Substitutions in a nanobody against a DUF2795 domain-containing protein

The target is a DUF2795 domain-containing protein from Nocardioidaceae.

Target sequence: MPNDTSYDVRTEMLEALISKVGTERFPSSTTLDIIESLLAPEDVPVYAEVLLEHVRTENFPSVSMMRRIQRLA

Starting nanobody, numbered sequentially along the chain: QVQLQESGGGLVQAGGSLRLSCAAAGRDSSRYSRGWFRQAPGKEREFVGTMGREADFAYYADSVKGRFIISRDNAKNTVYLQMNSLKPEDTAVYYCAALRSFLSYLKEPDYWGQGTQVTVSS

Backbone model:
Amino acid sequence: MPNDTSYDVRTEMLEALISKVGTERFPSSTTLDIIESLLAPEDVPVYAEVLLEHVRTENFPSVSMMRRIQRLA
Amino acid sequence: QVQLQESGGGLVQAGGSLRLSCAAAGRDSSRYSRGWFRQAPGKEREFVGTMGREADFAYYADSVKGRFIISRDNAKNTVYLQMNSLKPEDTAVYYCAALRSFLSYLKEPDYWGQGTQVTVSS
């Protein structure tokens, strides 16, 4: 769709990756790094909530995951 | 082309619950994320929550987080908004919207439903 100004490959890719992370119990650090390389300030609240949900629901949340959340703040 | 039909609005006492439905029809309806918005009298329309196309991930406005739950039934092509612990400030017309992506909730949606009134009395 070459002239569709509402189309945004970055946003579509971010949605796919964030949705994948939201359904995986143990998302890969590579996936999280890719998301964070594409992330714009307006995307941060949605992504942060996905990571926080992982921390809230895990019996033994990863220190690495908590550090990612801290860096988004 | 996507057509959206909300239902389930009504009058409810504060502290009560209501479930709204948003049925979608039309070609390519499955290619859009569904979102919920609301407009109180005299105010601008505001975001309530959105759900992704491919996963059971949902994102909510702070004002409703923990009280509202979005879910979907793919067999019926329908998205629901379960509203719990309702407050008078939740009174509004609630709209279902079709979005290119749930991350685009701050942009103008491609399609809107007609809206359903929710009134929460004290």
């Amino acid at each position: 769709m070459p002239n569709d100004t509402s189309y945004d490959v970055r946003t579509e890719m971010l949605e796919a990756l964030i949705s994948k992370v939201g359904t995986e119990r143990f998302p890969s650090s590579t996936t999280l790094d890719i998301i964070e390389s594409l992330l714009a300030p307006e995307d941060v609240p949605v992504y942060a909530e996905v990571l926080l949900e992982h921390v809230r629901t895990e019996n033994f949340p990863s220190v690495s995951m908590m550090r990612r959340i801290q860096r988004l703040a | 082309q996507v057509q959206l039909q909300e239902s389930g609005g009504g009058l409810v006492q504060a502290g009560g619950s209501l479930r709204l439905s948003c049925a979608a029809a039309g070609r390519d309806s499955s290619r859009y994320s569904r979102g919920w918005f609301r407009q109180a009298p005299g105010k601008e329309r505001e975001f309530v929550g959105t759900m992704g196309r491919e996963a059971d991930f949902a994102y909510y406005a702070d004002s409703v987080k923990g009280r509202f739950i979005i879910s979907r039934d793919n067999a019926k092509n329908t998205v629901y908004l379960q509203m719990n612990s309702l407050k008078p400030e939740d009174t509004a017309v609630y709209y279902c919207a079709a979005l290119r992506s749930f991350l685009s909730y701050l942009k103008e949606p491609d399609y809107w439903g007609q809206g359903t009134q929710v009134t929460v009395s004290s």

All structures and binding effects described here are computed predictions, and none has been measured.

(1) With R53L/S101D, predicted binding comes out weaker than for the starting design, which is the first incumbent. The nanobody loses a positive charge in CDR2 and gains a negative one in CDR3. Neither design has a reliable binding pose, so no contact can be blamed.

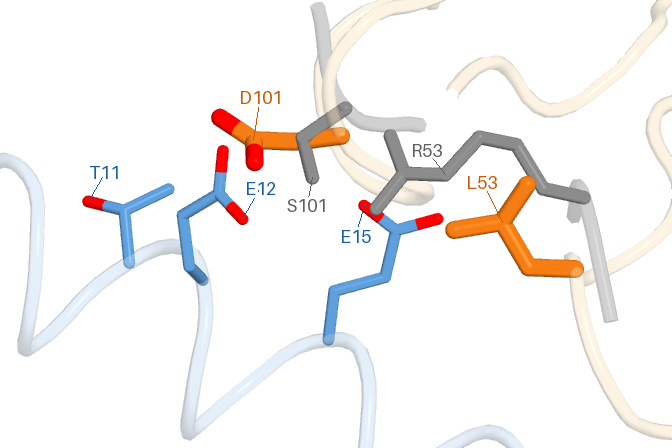
R53L/S101D beside target Thr11, Glu12 and Glu15, with old side chains gray, new ones orange and target residues blue. Throughout, dashed lines are the polar contacts of just the one model drawn; only those that persist from model to model count as bonds in the text.

(2) With Y59Q, the candidate likely ranks below the incumbent as a binder. Glutamine keeps hydrogen-bonding capacity at this CDR2 position but gives up the flat aromatic face of tyrosine. Lost packing surface is a possible cause, though the pose remains uncertain.

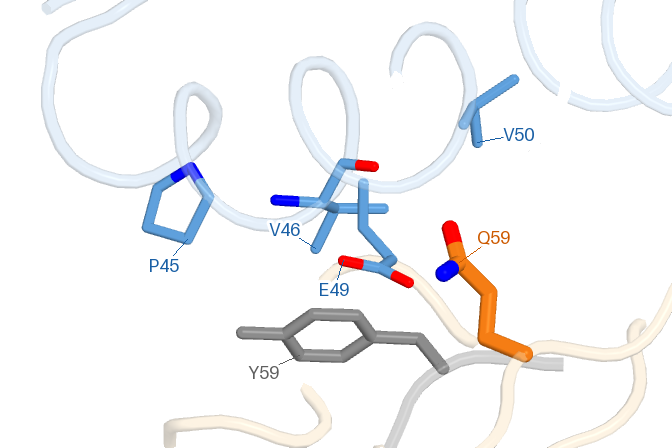
Y59Q with target Pro45, Val46, Glu49 and Val50.

(3) Here Y59V/Y105H is examined. Predicted binding to the target is diminished by it. One tyrosine gives way to a short, branched side chain and the other, in CDR3, to a smaller polar ring. No dependable contacts are available to separate their effects.

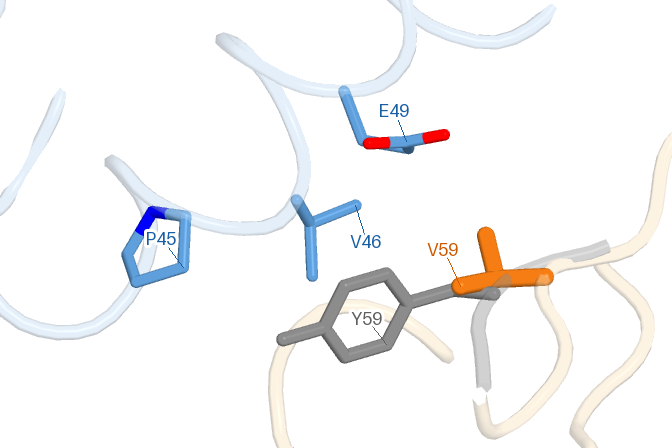
Y59V with target Pro45, Val46 and Glu49.

(4) With Y105F, modelled binding comes out weaker than for the incumbent. The CDR3 ring stays and only its hydroxyl goes. That group may therefore be useful, but the model is too uncertain to assign it a partner.

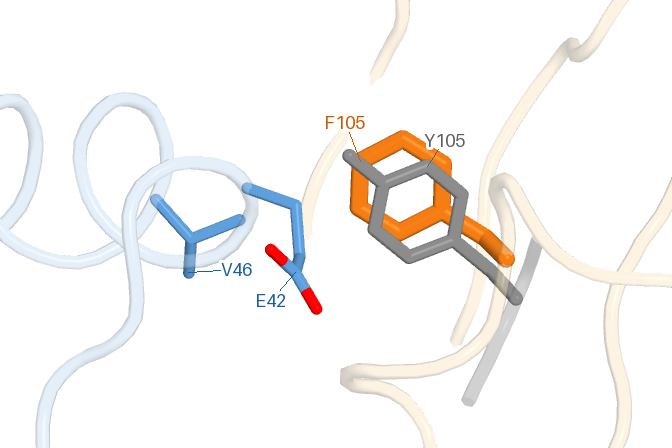
Y105F with target Glu42 and Val46.

(5) With R53S/L99G, the nanobody is expected to rank below the incumbent. A long cationic side chain in CDR2 shrinks to a small polar one, while glycine removes hydrophobic bulk from CDR3 and may loosen the loop. The placement stays unresolved, and either substitution could be responsible.

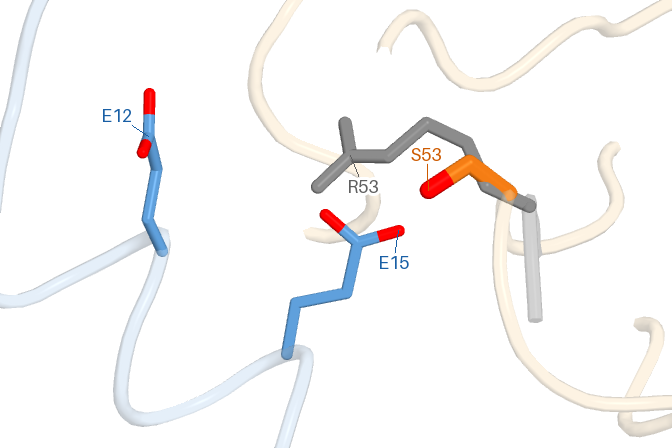
R53S with target Glu12 and Glu15.

(6) Here R53E is examined, and it diminishes predicted binding. The substitution reverses a charge in CDR2. Since the target is acidic overall, repulsion is a reasonable inference, and it fits the earlier candidates that give up this positive charge. No specific ion pair can be assigned.

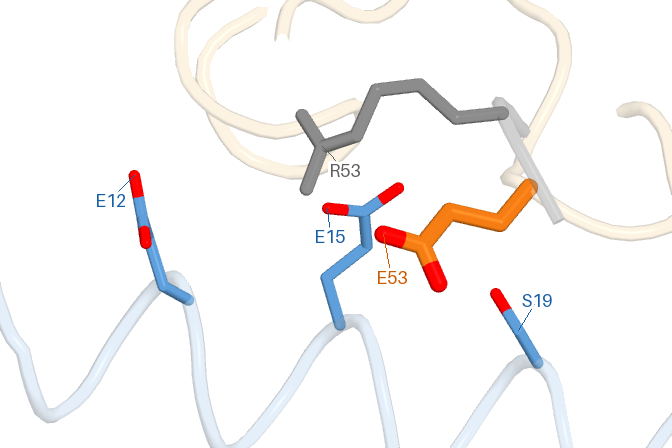
R53E with target Glu12, Glu15 and Ser19.

(7) With F102N, computed binding is weaker than for the incumbent. A large nonpolar ring in CDR3 becomes a small amide, which is generally more costly to bury. Without a trustworthy pose, it is unclear whether burial is at issue.

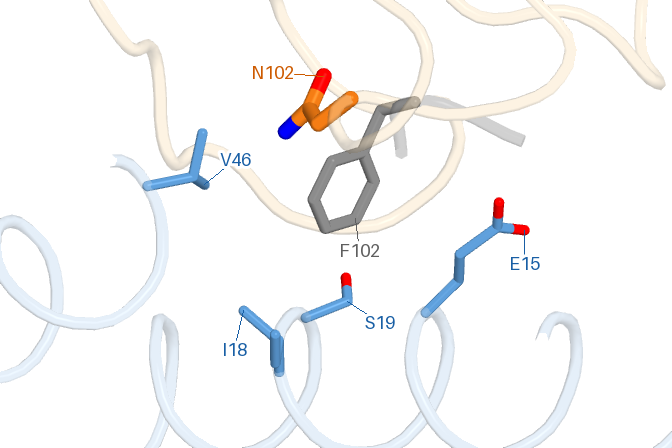
F102N with target Glu15, Ile18, Ser19 and Val46.

(8) With F57L/Y105D, the candidate likely falls below the incumbent as a binder. Both CDR2 and CDR3 lose an aromatic ring, and the aspartate adds negative charge against an acidic target. Either could hurt, and the unsettled pose does not say which.

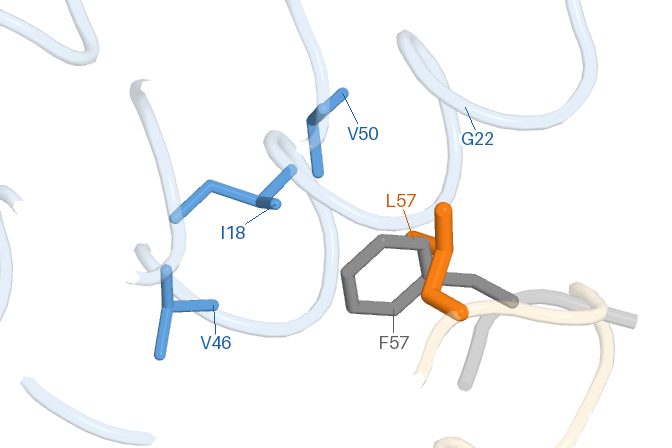
F57L with target Ile18, Gly22, Val46 and Val50.

(9) Here S101R is examined. Modelled binding is reduced by it. Added positive charge is thus not enough in itself, even against this target. Arginine is much larger than serine and may fit this CDR3 position poorly, although no reliable contacts confirm that.

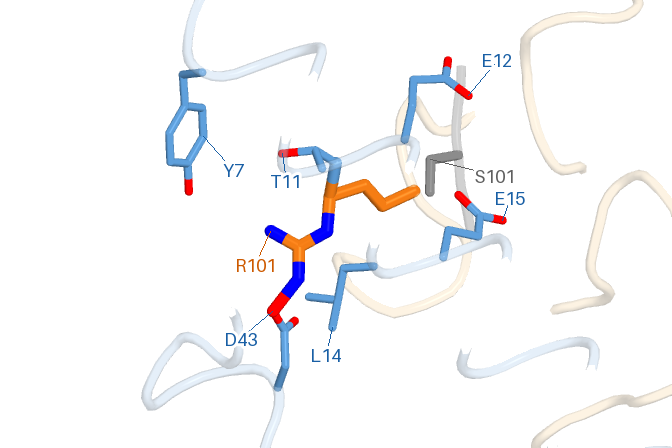
S101R with target Tyr7, Thr11, Glu12, Leu14, Glu15 and Asp43.

(10) With L103N, predicted binding comes out weaker than for the incumbent. Asparagine resembles leucine in shape but is polar, so the result suggests a preference for a hydrophobic side chain at this point in CDR3. The pose is again undetermined.

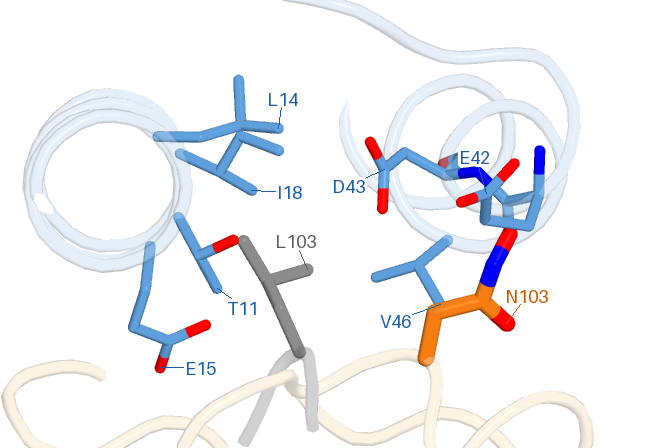
L103N with target Thr11, Leu14, Glu15, Ile18 and Val46.

(11) With Y59V/F102H, the nanobody likely ranks as a poorer binder than the incumbent. CDR2 loses a ring and CDR3 receives a more polar one. Each position has already fared badly when changed alone to another residue, but no credible interface explains this pairing.

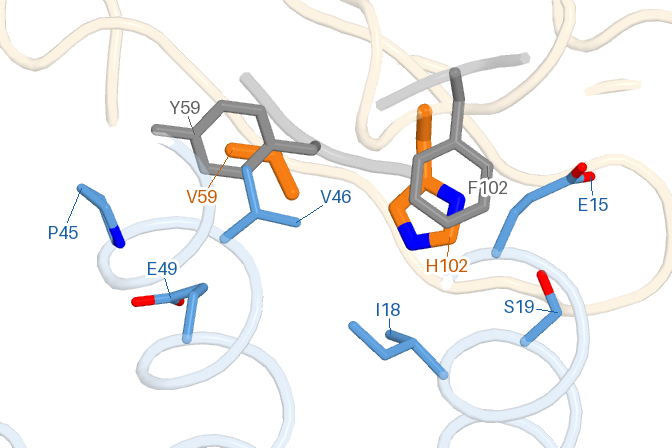
Y59V/F102H with target Glu15, Ile18, Ser19, Pro45, Val46 and Glu49.

(12) Here F102L/Y105W is examined, and computed binding is diminished by it. The substitutions keep CDR3 hydrophobic while shrinking one side chain and enlarging another. Hydrophobicity alone does not appear sufficient, and the nanobody still has no well-defined position on the target.

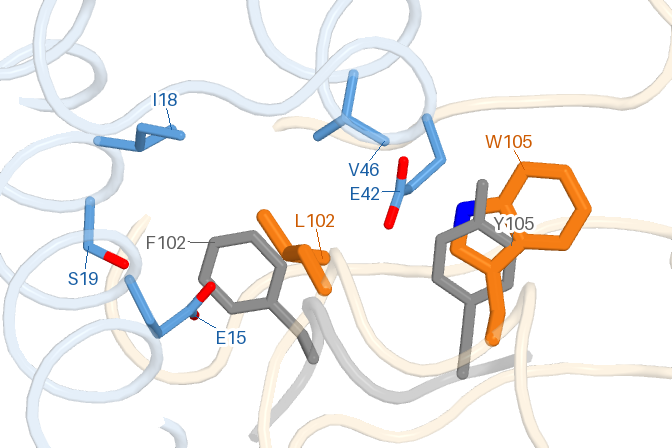
F102L/Y105W with target Glu15, Ile18, Ser19, Glu42 and Val46.

(13) With G52S/R53K, predicted binding comes out stronger than for the incumbent, and this candidate replaces it. A credible pose now appears, with CDR2 against a target helix. Ser52 supplies a hydroxyl that glycine lacks and hydrogen-bonds to target Glu15 and Ser19. Lys53 forms salt bridges with target Glu12 and Glu15, and also meets Glu15 through packing and a backbone hydrogen bond. A small hydrogen-bond donor beside a flexible cation plausibly suits this acidic helix face. Arginine is also positive, however, so charge alone cannot explain the gain, and neither substitution is tested separately.

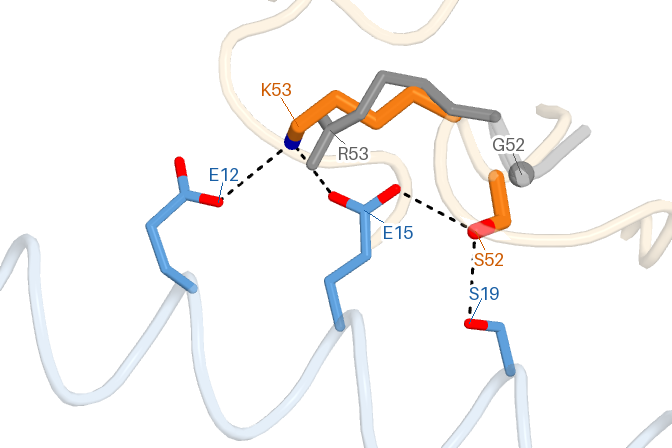
G52S/R53K with target Glu12, Glu15 and Ser19.

(14) With F102M/S104D, the candidate likely ranks above the incumbent as a binder, and both substitutions are carried forward. In CDR3, Phe102 lies against target Glu15, Ser19 and Val46. Met102 keeps the packing and backbone hydrogen bond with Glu15 but releases the other residues. Asp104, like the serine before it, only grazes target Thr11. Elsewhere, the nanobody's Phe57 gains packing on target Val46 and its Leu103 on Thr11, while Lys53 stops packing on Glu15. Flexible methionine may let the loops settle differently, but the contacts do not clearly explain the gain or assign it to either substitution.

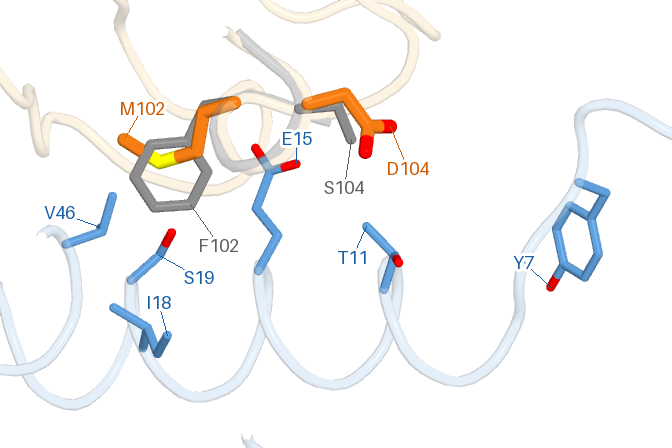
F102M/S104D with target Thr11, Glu15, Ile18, Ser19 and Val46.

(15) Here S52L is examined. Predicted binding is greatly diminished by it, and the incumbent stands. Leucine packs against target Glu15 and Ser19 but cannot make the side-chain hydrogen bonds that serine offers them. Neighbouring Lys53 loses its salt bridge to Glu12 and its backbone hydrogen bond with Glu15. There are compensations: the nanobody's Phe57 gains packing on target Glu49 and its Met102 on Val46, and its Glu54 is no longer close to the like-charged Glu12. These do not make up for the loss, which suggests that nonpolar bulk at position 52 disrupts a central polar network.

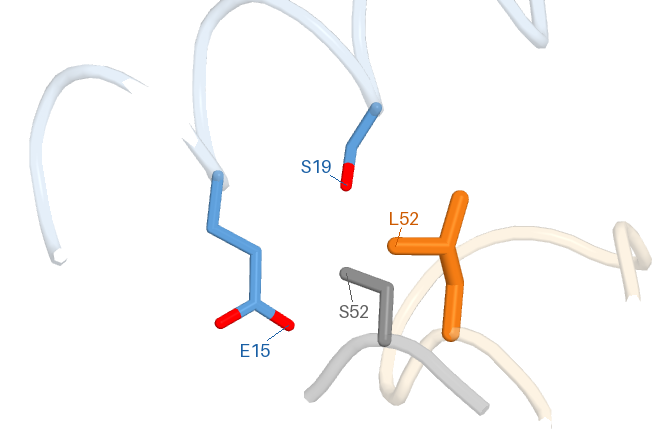
S52L with target Glu15 and Ser19.

(16) With F57Y, modelled binding comes out stronger than for the incumbent, and the substitution is kept. In CDR2, Phe57 packs on target Ile18, Ser19, Gly22, Val46 and Val50. Tyr57 keeps Ser19, Gly22 and Val50, gives up Ile18 and Val46, and reaches Glu53 with both packing and a hydrogen bond. Tyrosine appears to suit a site where a nonpolar patch borders a carboxylate, since the ring can cover the patch while the hydroxyl engages the acid.

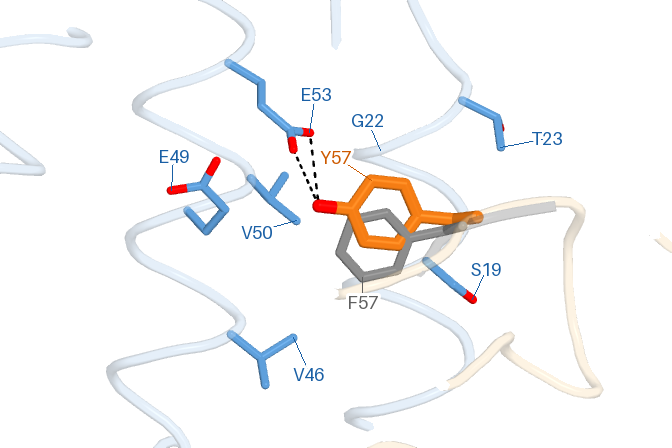
F57Y with target Ser19, Gly22, Val46, Val50 and Glu53.

The best design overall is candidate 16, which carries G52S/R53K/F57Y/F102M/S104D. It is predicted to bind far better than the starting nanobody, with moderate confidence in its interface.

Final sequence: QVQLQESGGGLVQAGGSLRLSCAAAGRDSSRYSRGWFRQAPGKEREFVGTMSKEADYAYYADSVKGRFIISRDNAKNTVYLQMNSLKPEDTAVYYCAALRSMLDYLKEPDYWGQGTQVTVSS

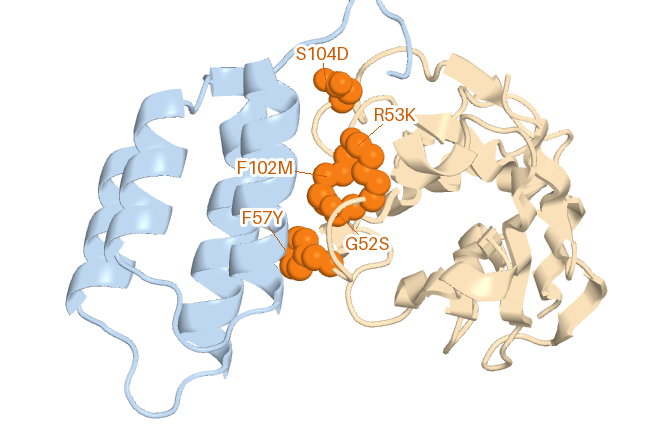
The final complex, with the target pale blue, the nanobody pale orange and side chains that differ from the start as orange spheres.

The predictions favor a binder that surrounds target Glu15 with polar partners. The nanobody's Ser33, Ser52 and Ser101 hydrogen-bond to it, Lys53 pairs with both it and Glu12, and Met102 adds packing and a backbone hydrogen bond. The best-supported needs are a small hydrogen-bonding side chain at position 52 and, next to it, a positive charge at 53.

Around this polar centre, the models favor hydrophobic and aromatic cover of the target's helices. The nanobody's Leu103 rests on Thr11, Leu14, Glu15, Ile18 and Val46, and its Tyr105 on Val46. Tyr59 covers Pro45, Val46 and Glu49, while Tyr57 combines packing with a hydrogen bond to Glu53. Framework Lys65 adds a salt bridge to target Glu49.

The clearest thing to avoid is nonpolar bulk at binder position 52. The predictions also disfavor an acid at 53, arginine at 101, asparagine at 102 or 103, and replacement of Tyr59 or Tyr105, although that evidence comes from designs without a reliable pose and is correspondingly less certain.